# Editing an antibody Fv against putative regulatory protein A2X58_05315

The target is the bacterial putative regulatory protein A2X58_05315.

Target sequence: MLNNIVNIGYGNMVMAAKVVAVLSPDSAPMRRLKDEAKERKMLIDATQGRKTRAIIITDSDHIILSAVQVETLMQRFSSREDE

Starting Fv, with VH and VL each numbered sequentially: VH: QVQLPESGPRLVKPSETLSLTCSVSGESINNDDYWWTWIRQHPGKGLEWIGNIDEDGNTNYSPSLKTRLTISIDTSKNQFYLRLNSATAADTAVYYCARLKDYYVDGDYYNADMAVWGQGTTVTVSS VL: DIVMTQSPLSLPVTPGEPASISCRSSQSLLNDVGVIGADWYLQKPGQSPQLLIYLASNRASGVPDRFSGSGSGTYFTLKISRVEAEDVGVYYCMQNLQIPYTFGQGTKVEIK

Predicted structure:
Amino acid sequence: MLNNIVNIGYGNMVMAAKVVAVLSPDSAPMRRLKDEAKERKMLIDATQGRKTRAIIITDSDHIILSAVQVETLMQRFSSREDE
Amino acid sequence: QVQLPESGPRLVKPSETLSLTCSVSGESINNDDYWWTWIRQHPGKGLEWIGNIDEDGNTNYSPSLKTRLTISIDTSKNQFYLRLNSATAADTAVYYCARLKDYYVDGDYYNADMAVWGQGTTVTVSS
Amino acid sequence: DIVMTQSPLSLPVTPGEPASISCRSSQSLLNDVGVIGADWYLQKPGQSPQLLIYLASNRASGVPDRFSGSGSGTYFTLKISRVEAEDVGVYYCMQNLQIPYTFGQGTKVEIK
């Protein structure tokens, strides 16, 4: 299978090979990370105004906010390995 | 029973700041299921979503009001607030607060609904 | 912004008869997991809006079964199978698929 894409909600996709980490949004360091990314124009908000449920870090240092739970995203990344 | 009374000045002069408080009773405002929402209704007209805030202070604003709008929350007082700078007569309306539920069930997410509303408070912007 | 257009804007009714209100959105309200971001609200005279229908077709708690919602994509309908005097007020459709959330213009239902 060529590089897989992973659905991160609202019709948005990421290239699995370009993702470095998928993190929980619930901490002060994560809020600081989001603020810093926004200031540098490296923040991508894919939540459509819904609660952020995962923070996705790319190999280009972009920070992507997703409304999809970390656990669900992990399952989606794991299923590409089984394919 | 959850209640969301709105309070604040009924009369605001042009160019001044419109400030309202929503006091939440019957449950904690510090709840990750909800967005605490402001809606307004101009005289004889329909409903307009203004914006909302979550328990962590994240906000969504209507683009038409964003440059003048601040929504804030104080979880220790169980209250959230509306500030609209540079008021004009066009801001005359009934202002409602509402509790918007943000659904996420069994790995699926849903869009939100507003089942709980305040009684509304009329704000007039006039000299 | 998603524009919500209601029809009719005024609906005189006779108690005991059916009523129907339609709402059209400027783009589909169906998200990528099949959830429809459309609600219906009733604002009775002198009252705050109350939720009637959420996710296009689900009745909110305490809403009588004479109210039903249907539709998908860009076209949605609220039906009242047998209108009662207490059903007067202004009905609004609303999209909550994406911010800014937007309402229809309202349909005023009144007894003729």

All structures and outcomes here are computed predictions rather than measurements, and real binding may differ.

## Mutant 1: VH D102Y

Taken on its own, VH D102Y is predicted to strongly disfavor binding. VH Asp102, in CDR-H3, lies against target Arg50 and Lys51, hydrogen-bonds to the Lys51 backbone and forms a salt bridge with target Arg53. The tyrosine mutant cannot be placed reliably on the target, perhaps because a bulky, neutral ring suits this basic patch poorly. Aspartate stays.

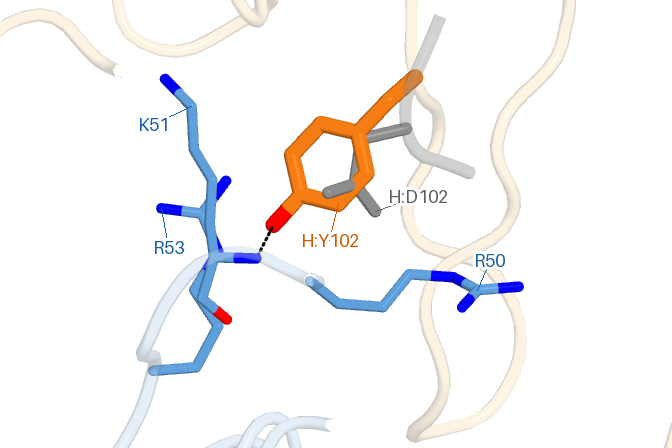
VH D102Y, with the old side chain in gray, the new one in orange, and target Arg50, Lys51 and Arg53 in blue. Dashes in these pictures mark polar contacts in a single prediction; the discussion ignores those that don't recur across predictions.

## Mutant 2: VH D54T

The expected effect of VH D54T is much weaker binding. VH Asp54, in CDR-H2, only grazes target Lys51, yet the threonine mutant has no dependable binding geometry. So slight a contact does not explain the loss, though the negative charge may matter near the lysine. The edit is dropped.

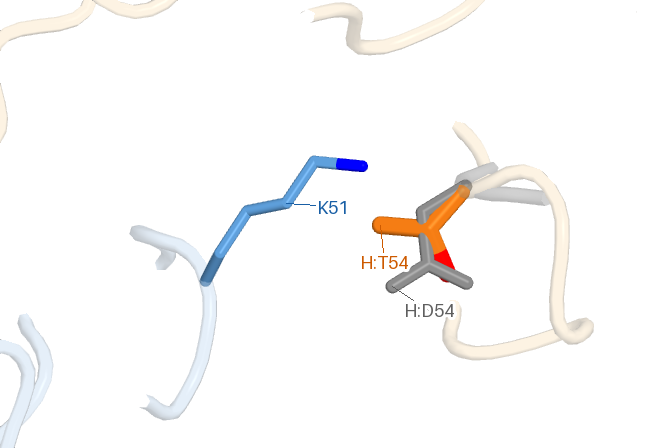
VH D54T laid onto the earlier design's pose, with target Lys51.

## Mutant 3: VL L97I

When VL L97I is introduced into the working design, predicted binding holds steady. VL Leu97, in CDR-L3, brushes target Tyr10, Gln48 and Arg50, while isoleucine settles against Tyr10. These similarly sized hydrophobic residues seem interchangeable here, and leucine remains.

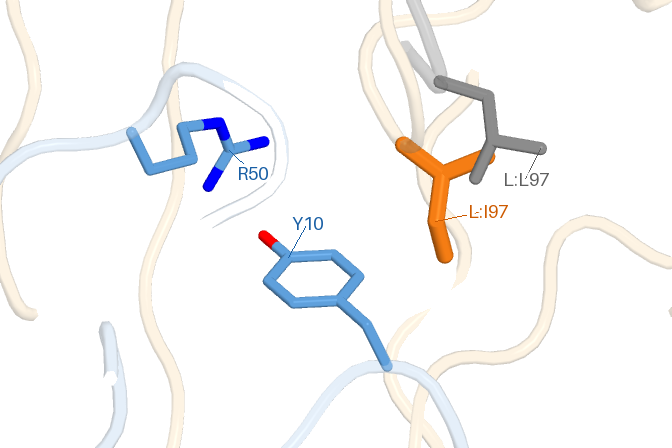
VL L97I beside target Tyr10 and Arg50.

## Mutant 4: VH D102N

By itself, VH D102N is computed to disfavor binding heavily. Asparagine has nearly the shape of aspartate but cannot form the salt bridge to target Arg53, and no reliable bound arrangement emerges. Since both a large and a small neutral replacement fare badly, charge is probably what this position needs. VH Asp102 is retained.

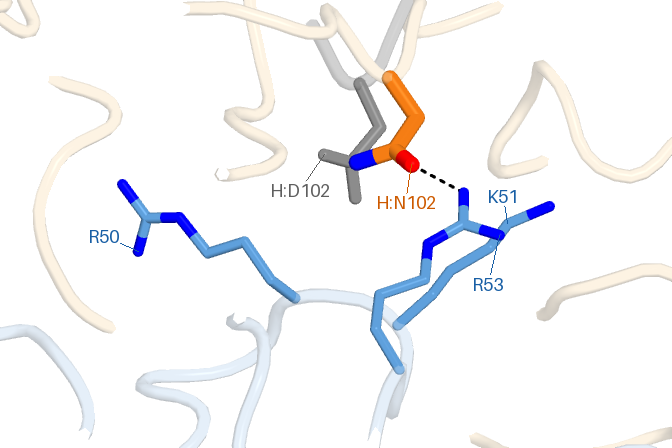
VH D102N with target Arg50, Lys51 and Arg53.

## Mutant 5: VL D32M

VL D32M is expected to make binding neither stronger nor weaker. In CDR-L1, VL Asp32 rests on target Gly9 and hydrogen-bonds to the backbone of Tyr10 and Gly11, whereas methionine lies against target Asn7 and Met13. Meanwhile, VH Tyr110 takes over from VH Tyr104 at target Arg53 and Gln69. The exchanges appear to balance, and the edit is not kept.

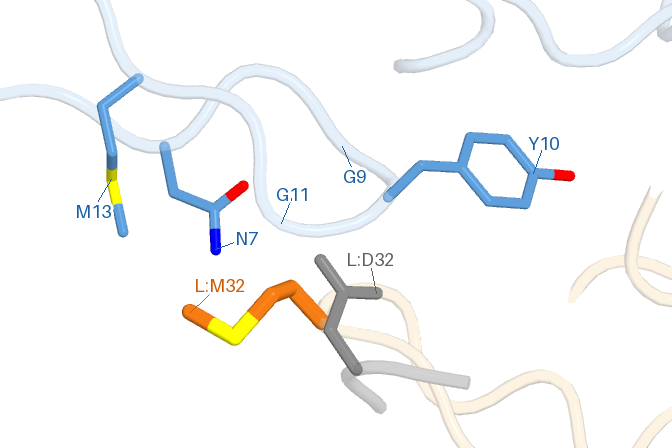
VL D32M among target Asn7, Gly9, Tyr10, Gly11 and Met13.

## Mutant 6: VL G34M

When VL G34M enters the working design, modelled binding improves. VL Gly34, in CDR-L1, has no lasting contact with the target, but methionine reaches target Tyr10. Its flexible, nonpolar side chain plausibly suits the aromatic ring.

The CDR-H3 contacts shift too. VH Asp102 gains a salt bridge to target Arg50, and the VH Asn111 backbone hydrogen-bonds to the same arginine. VH Tyr110 meets target Arg53, while VH Tyr104 gives up contacts with Arg53, Val68 and the Gln69 backbone. The edit is carried forward.

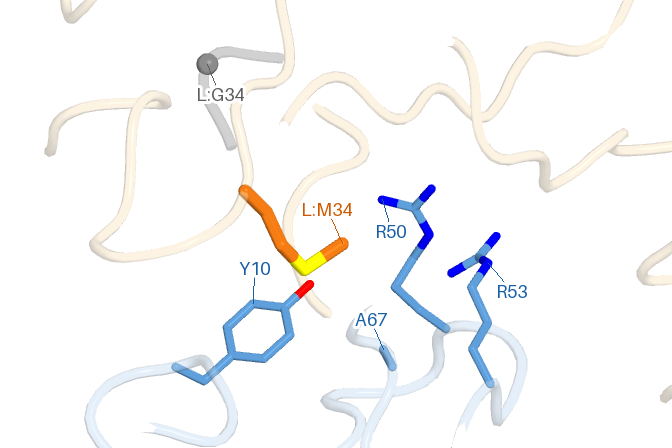
VL G34M, with the old binder laid onto the new pose, near target Tyr10, Arg50, Arg53 and Ala67.

## Mutant 7: VL N96Q

As a single edit, VL N96Q is predicted to disfavor binding. Both residues at this CDR-L3 position hydrogen-bond to target Arg50 through their backbone. With the longer glutamine, however, packing is lost between VH Asp102 and target Arg50 and between VL Met34 and target Tyr10. VL Asp32 and Val33 meet Tyr10 instead, apparently without making up the difference. Asparagine stays.

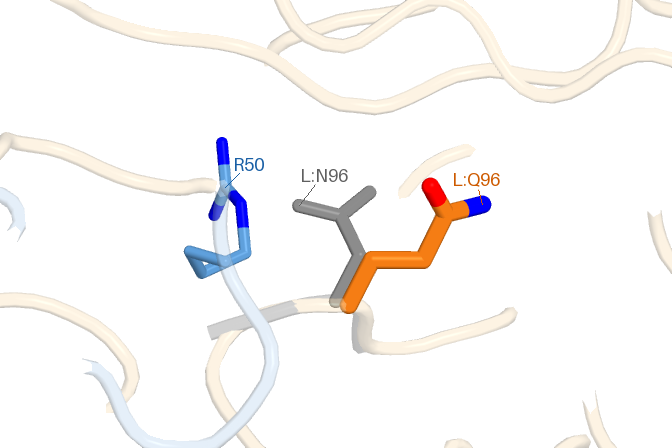
VL N96Q next to target Arg50.

## Mutant 8: VH Y110D

The expected effect of VH Y110D is weaker binding. VH Tyr110, in CDR-H3, lies against target Arg53 and hydrogen-bonds to the Gln69 backbone. Aspartate merely skims target Arg50, and VL Met34 loses its hold on target Tyr10. Even near arginines, a short acid seems a poor substitute for the reach and surface of tyrosine, which is kept.

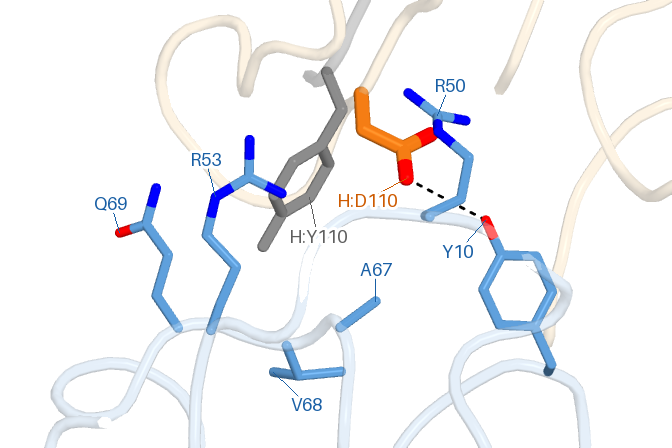
VH Y110D with target Tyr10, Arg50, Arg53, Ala67, Val68 and Gln69.

## Mutant 9: VL N31D

When VL N31D is introduced, predicted binding to the target improves. VL Asn31, in CDR-L1, makes only glancing contact with target Tyr10, whereas aspartate hydrogen-bonds to its backbone. A carboxylate is a strong acceptor for a backbone NH, which may explain the gain from so small a change in shape. The edit joins VL G34M in the working design.

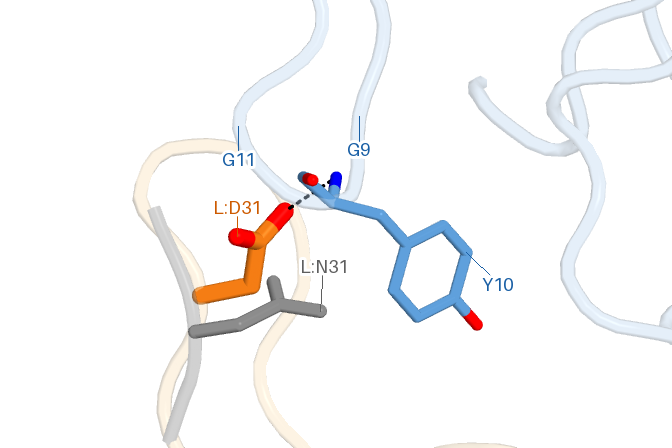
VL N31D beside target Gly9, Tyr10 and Gly11.

## Mutant 10: VL I36T

Taken alone, VL I36T appears binding-neutral in the prediction. Isoleucine and threonine at this CDR-L1 position both sit at the fringe of target Arg50, which trades packing with VH Trp35 for packing with VL Tyr101. The position seems too peripheral for this swap to matter, and the working design is unchanged.

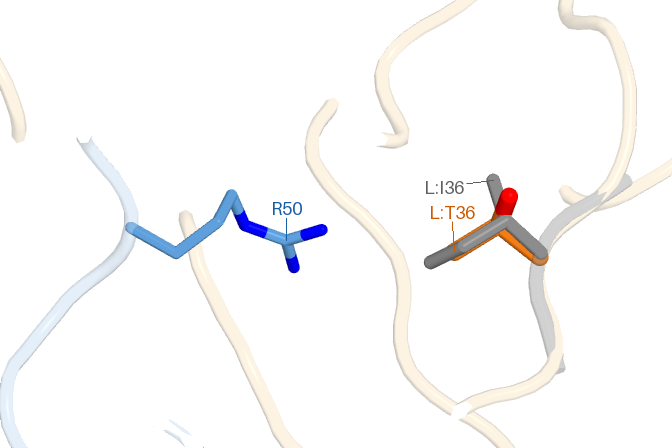
VL I36T near target Arg50.

## Mutant 11: VH A112D

The computed effect of VH A112D is that binding gets far weaker. VH Ala112, in CDR-H3, just brushes target Arg50, and aspartate finds no stable partner on the target. Arg50 loses its salt bridge with VH Asp102 and its hydrogen bond with the VH Asn111 backbone, while VH Tyr110 releases the target Gln69 backbone. The added charge or bulk may distort the loop, and alanine remains.

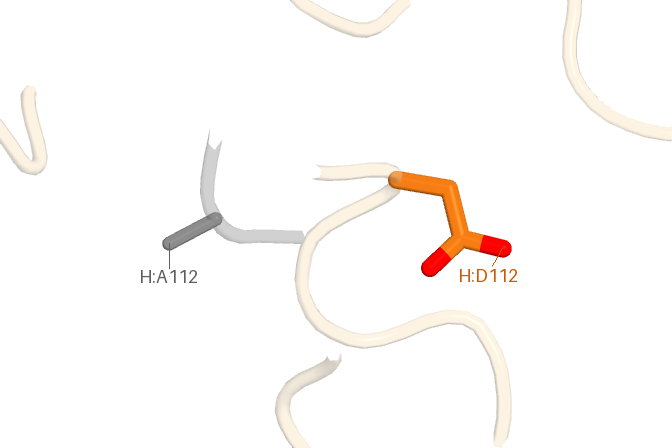
VH A112D, with the old binder laid onto the new pose and no target residue close enough to draw.

## Mutant 12: VH Y34E

With VH Y34E in the working design, predicted binding declines sharply. This CDR-H1 position keeps its backbone hydrogen bond to target Lys51, so the direct contact does not explain the drop. Farther away, VL Val33 leaves target Val68 and the VL Leu97 backbone loses its bond to target Tyr10, although VH Asp54 gains a salt bridge to Lys51. The ring may help support the binding loops, and it is retained.

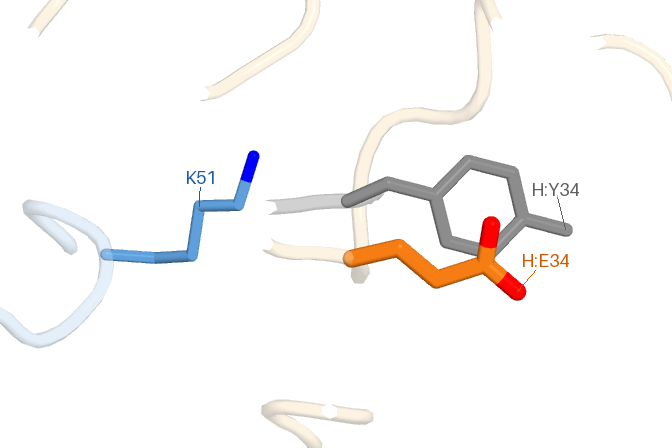
VH Y34E with target Lys51.

## Mutant 13: VH Y110H

On its own, VH Y110H is modelled as unfavorable for binding. In place of tyrosine's contacts with target Arg53 and Gln69, histidine hydrogen-bonds to Arg53, rests on target Ala67 and bonds to its backbone. However, target Arg50 loses its polar links to VH Asp102 and Asn111. The smaller ring may win local contacts at the expense of the wider loop's fit. Tyrosine stays.

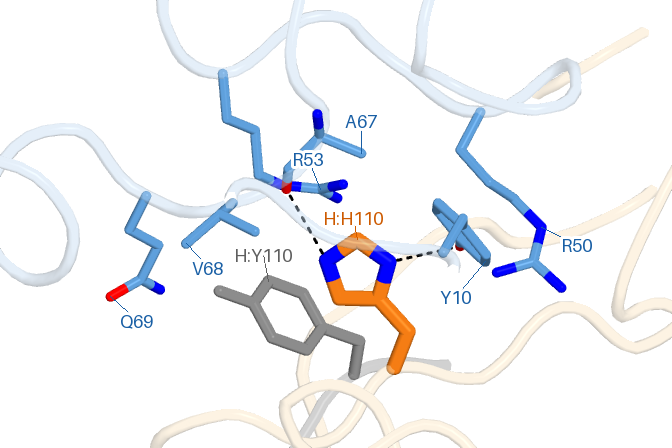
VH Y110H among target Tyr10, Arg50, Arg53, Ala67, Val68 and Gln69.

## Mutant 14: VH W35L

The expected result of VH W35L is far weaker binding. Like tryptophan, leucine at this CDR-H1 position lies against target Arg50 and Lys51. Yet Arg50 again loses its polar links to VH Asp102 and Asn111, and the salt bridge from VH Asp56 to target Arg31 breaks. New contacts, including VH Asp108 with target Arg76, do not compensate. The broad indole probably positions the basic side chains better, and it is kept.

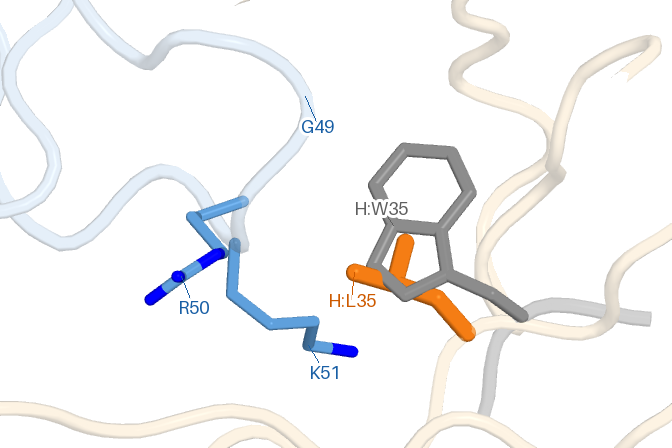
VH W35L beside target Gly49, Arg50 and Lys51.

## Mutant 15: VH D32E

When VH D32E is introduced, computed binding stays about level. This CDR-H1 position hydrogen-bonds to target Lys51 through its backbone, which either residue can supply. The longer glutamate brings its negative charge near target Asp26, with no evident net cost. The edit is not adopted.

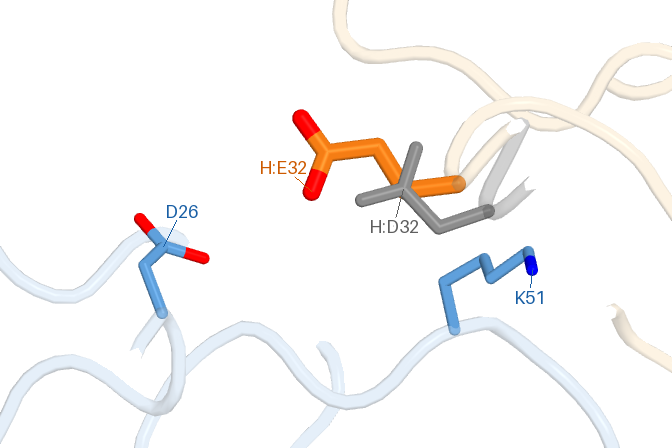
VH D32E with target Asp26 and Lys51.

## Mutant 16: VH Y110D

Tried again, now with VL Asp31 present, VH Y110D is predicted to strongly disfavor binding. Tyrosine's contacts with target Arg53 and Gln69 vanish, and aspartate makes no lasting ones. VH Asp102 also loses its packing on target Arg50 and its bond to the Lys51 backbone. This supports the idea that tyrosine helps seat CDR-H3, and the edit is discarded.

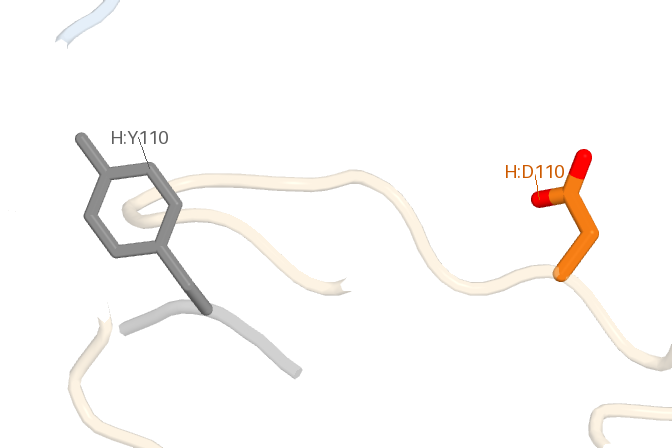
VH Y110D, with the old binder laid onto the new pose and no target residue within drawing range.

## Mutant 17: VL M34Y

The predicted effect of VL M34Y is much weaker binding. In the working design, VL Met34 nestles against target Tyr10, Ala67 and Val68. Tyrosine instead lies on target Arg50 and hydrogen-bonds to Arg53. VH Tyr110 loses its contacts with target Arg53 and Gln69, and VH Asp102 its salt bridge to Arg50. The rigid ring seems to miss the nonpolar patch and compete with CDR-H3. Methionine stays.

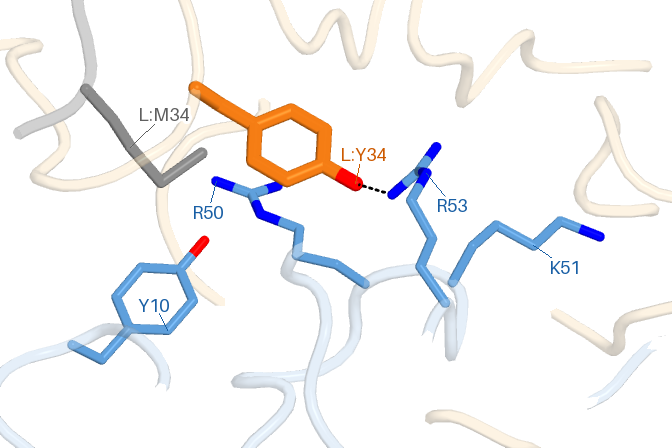
VL M34Y, with the old binder laid onto the new pose, near target Tyr10, Arg50, Lys51 and Arg53.

## The final design

The best design overall carries VL N31D+G34M. It is predicted to bind far better than the starting Fv, with moderate confidence in the modelled interface.

Final sequence: VH: QVQLPESGPRLVKPSETLSLTCSVSGESINNDDYWWTWIRQHPGKGLEWIGNIDEDGNTNYSPSLKTRLTISIDTSKNQFYLRLNSATAADTAVYYCARLKDYYVDGDYYNADMAVWGQGTTVTVSS VL: DIVMTQSPLSLPVTPGEPASISCRSSQSLLDDVMVIGADWYLQKPGQSPQLLIYLASNRASGVPDRFSGSGSGTYFTLKISRVEAEDVGVYYCMQNLQIPYTFGQGTKVEIK

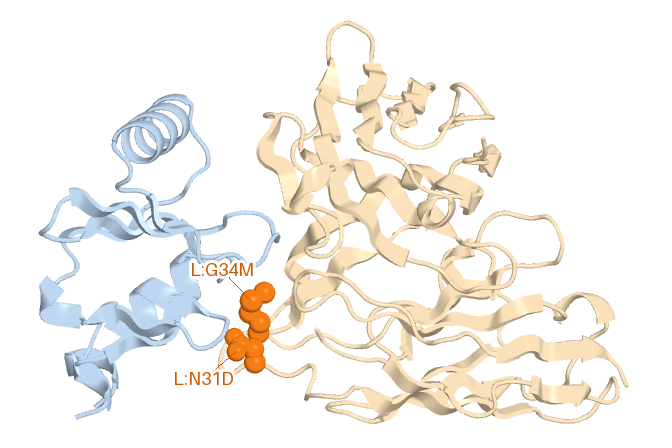
The whole final complex, with the target in pale blue, the binder in pale orange and the side chains of VL N31D+G34M as orange spheres.

## What this target wants from a binder

The predictions favor acids and aromatic rings around target Arg50, Lys51 and Arg53. VH Asp102 pairs with the arginines and VH Glu55 with the lysine, while VH Trp35 and Tyr110 supply broad packing surfaces. Around target Tyr10, they favor a backbone hydrogen-bond acceptor, VL Asp31, and a flexible hydrophobic side chain, VL Met34, which also reaches target Ala67 and Val68.

The predictions argue against neutralizing VH Asp102, shrinking VH Trp35 or Tyr110, and putting tyrosine in place of VL Met34. They also discourage adding acids simply because the site is basic, as the edits at VH Tyr34, Tyr110 and Ala112 show. VH Asp54 and VL Asn96 are best kept despite their modest direct contacts. Above all, the favored edits add contacts around target Tyr10 while preserving the hold of CDR-H3 on the basic patch.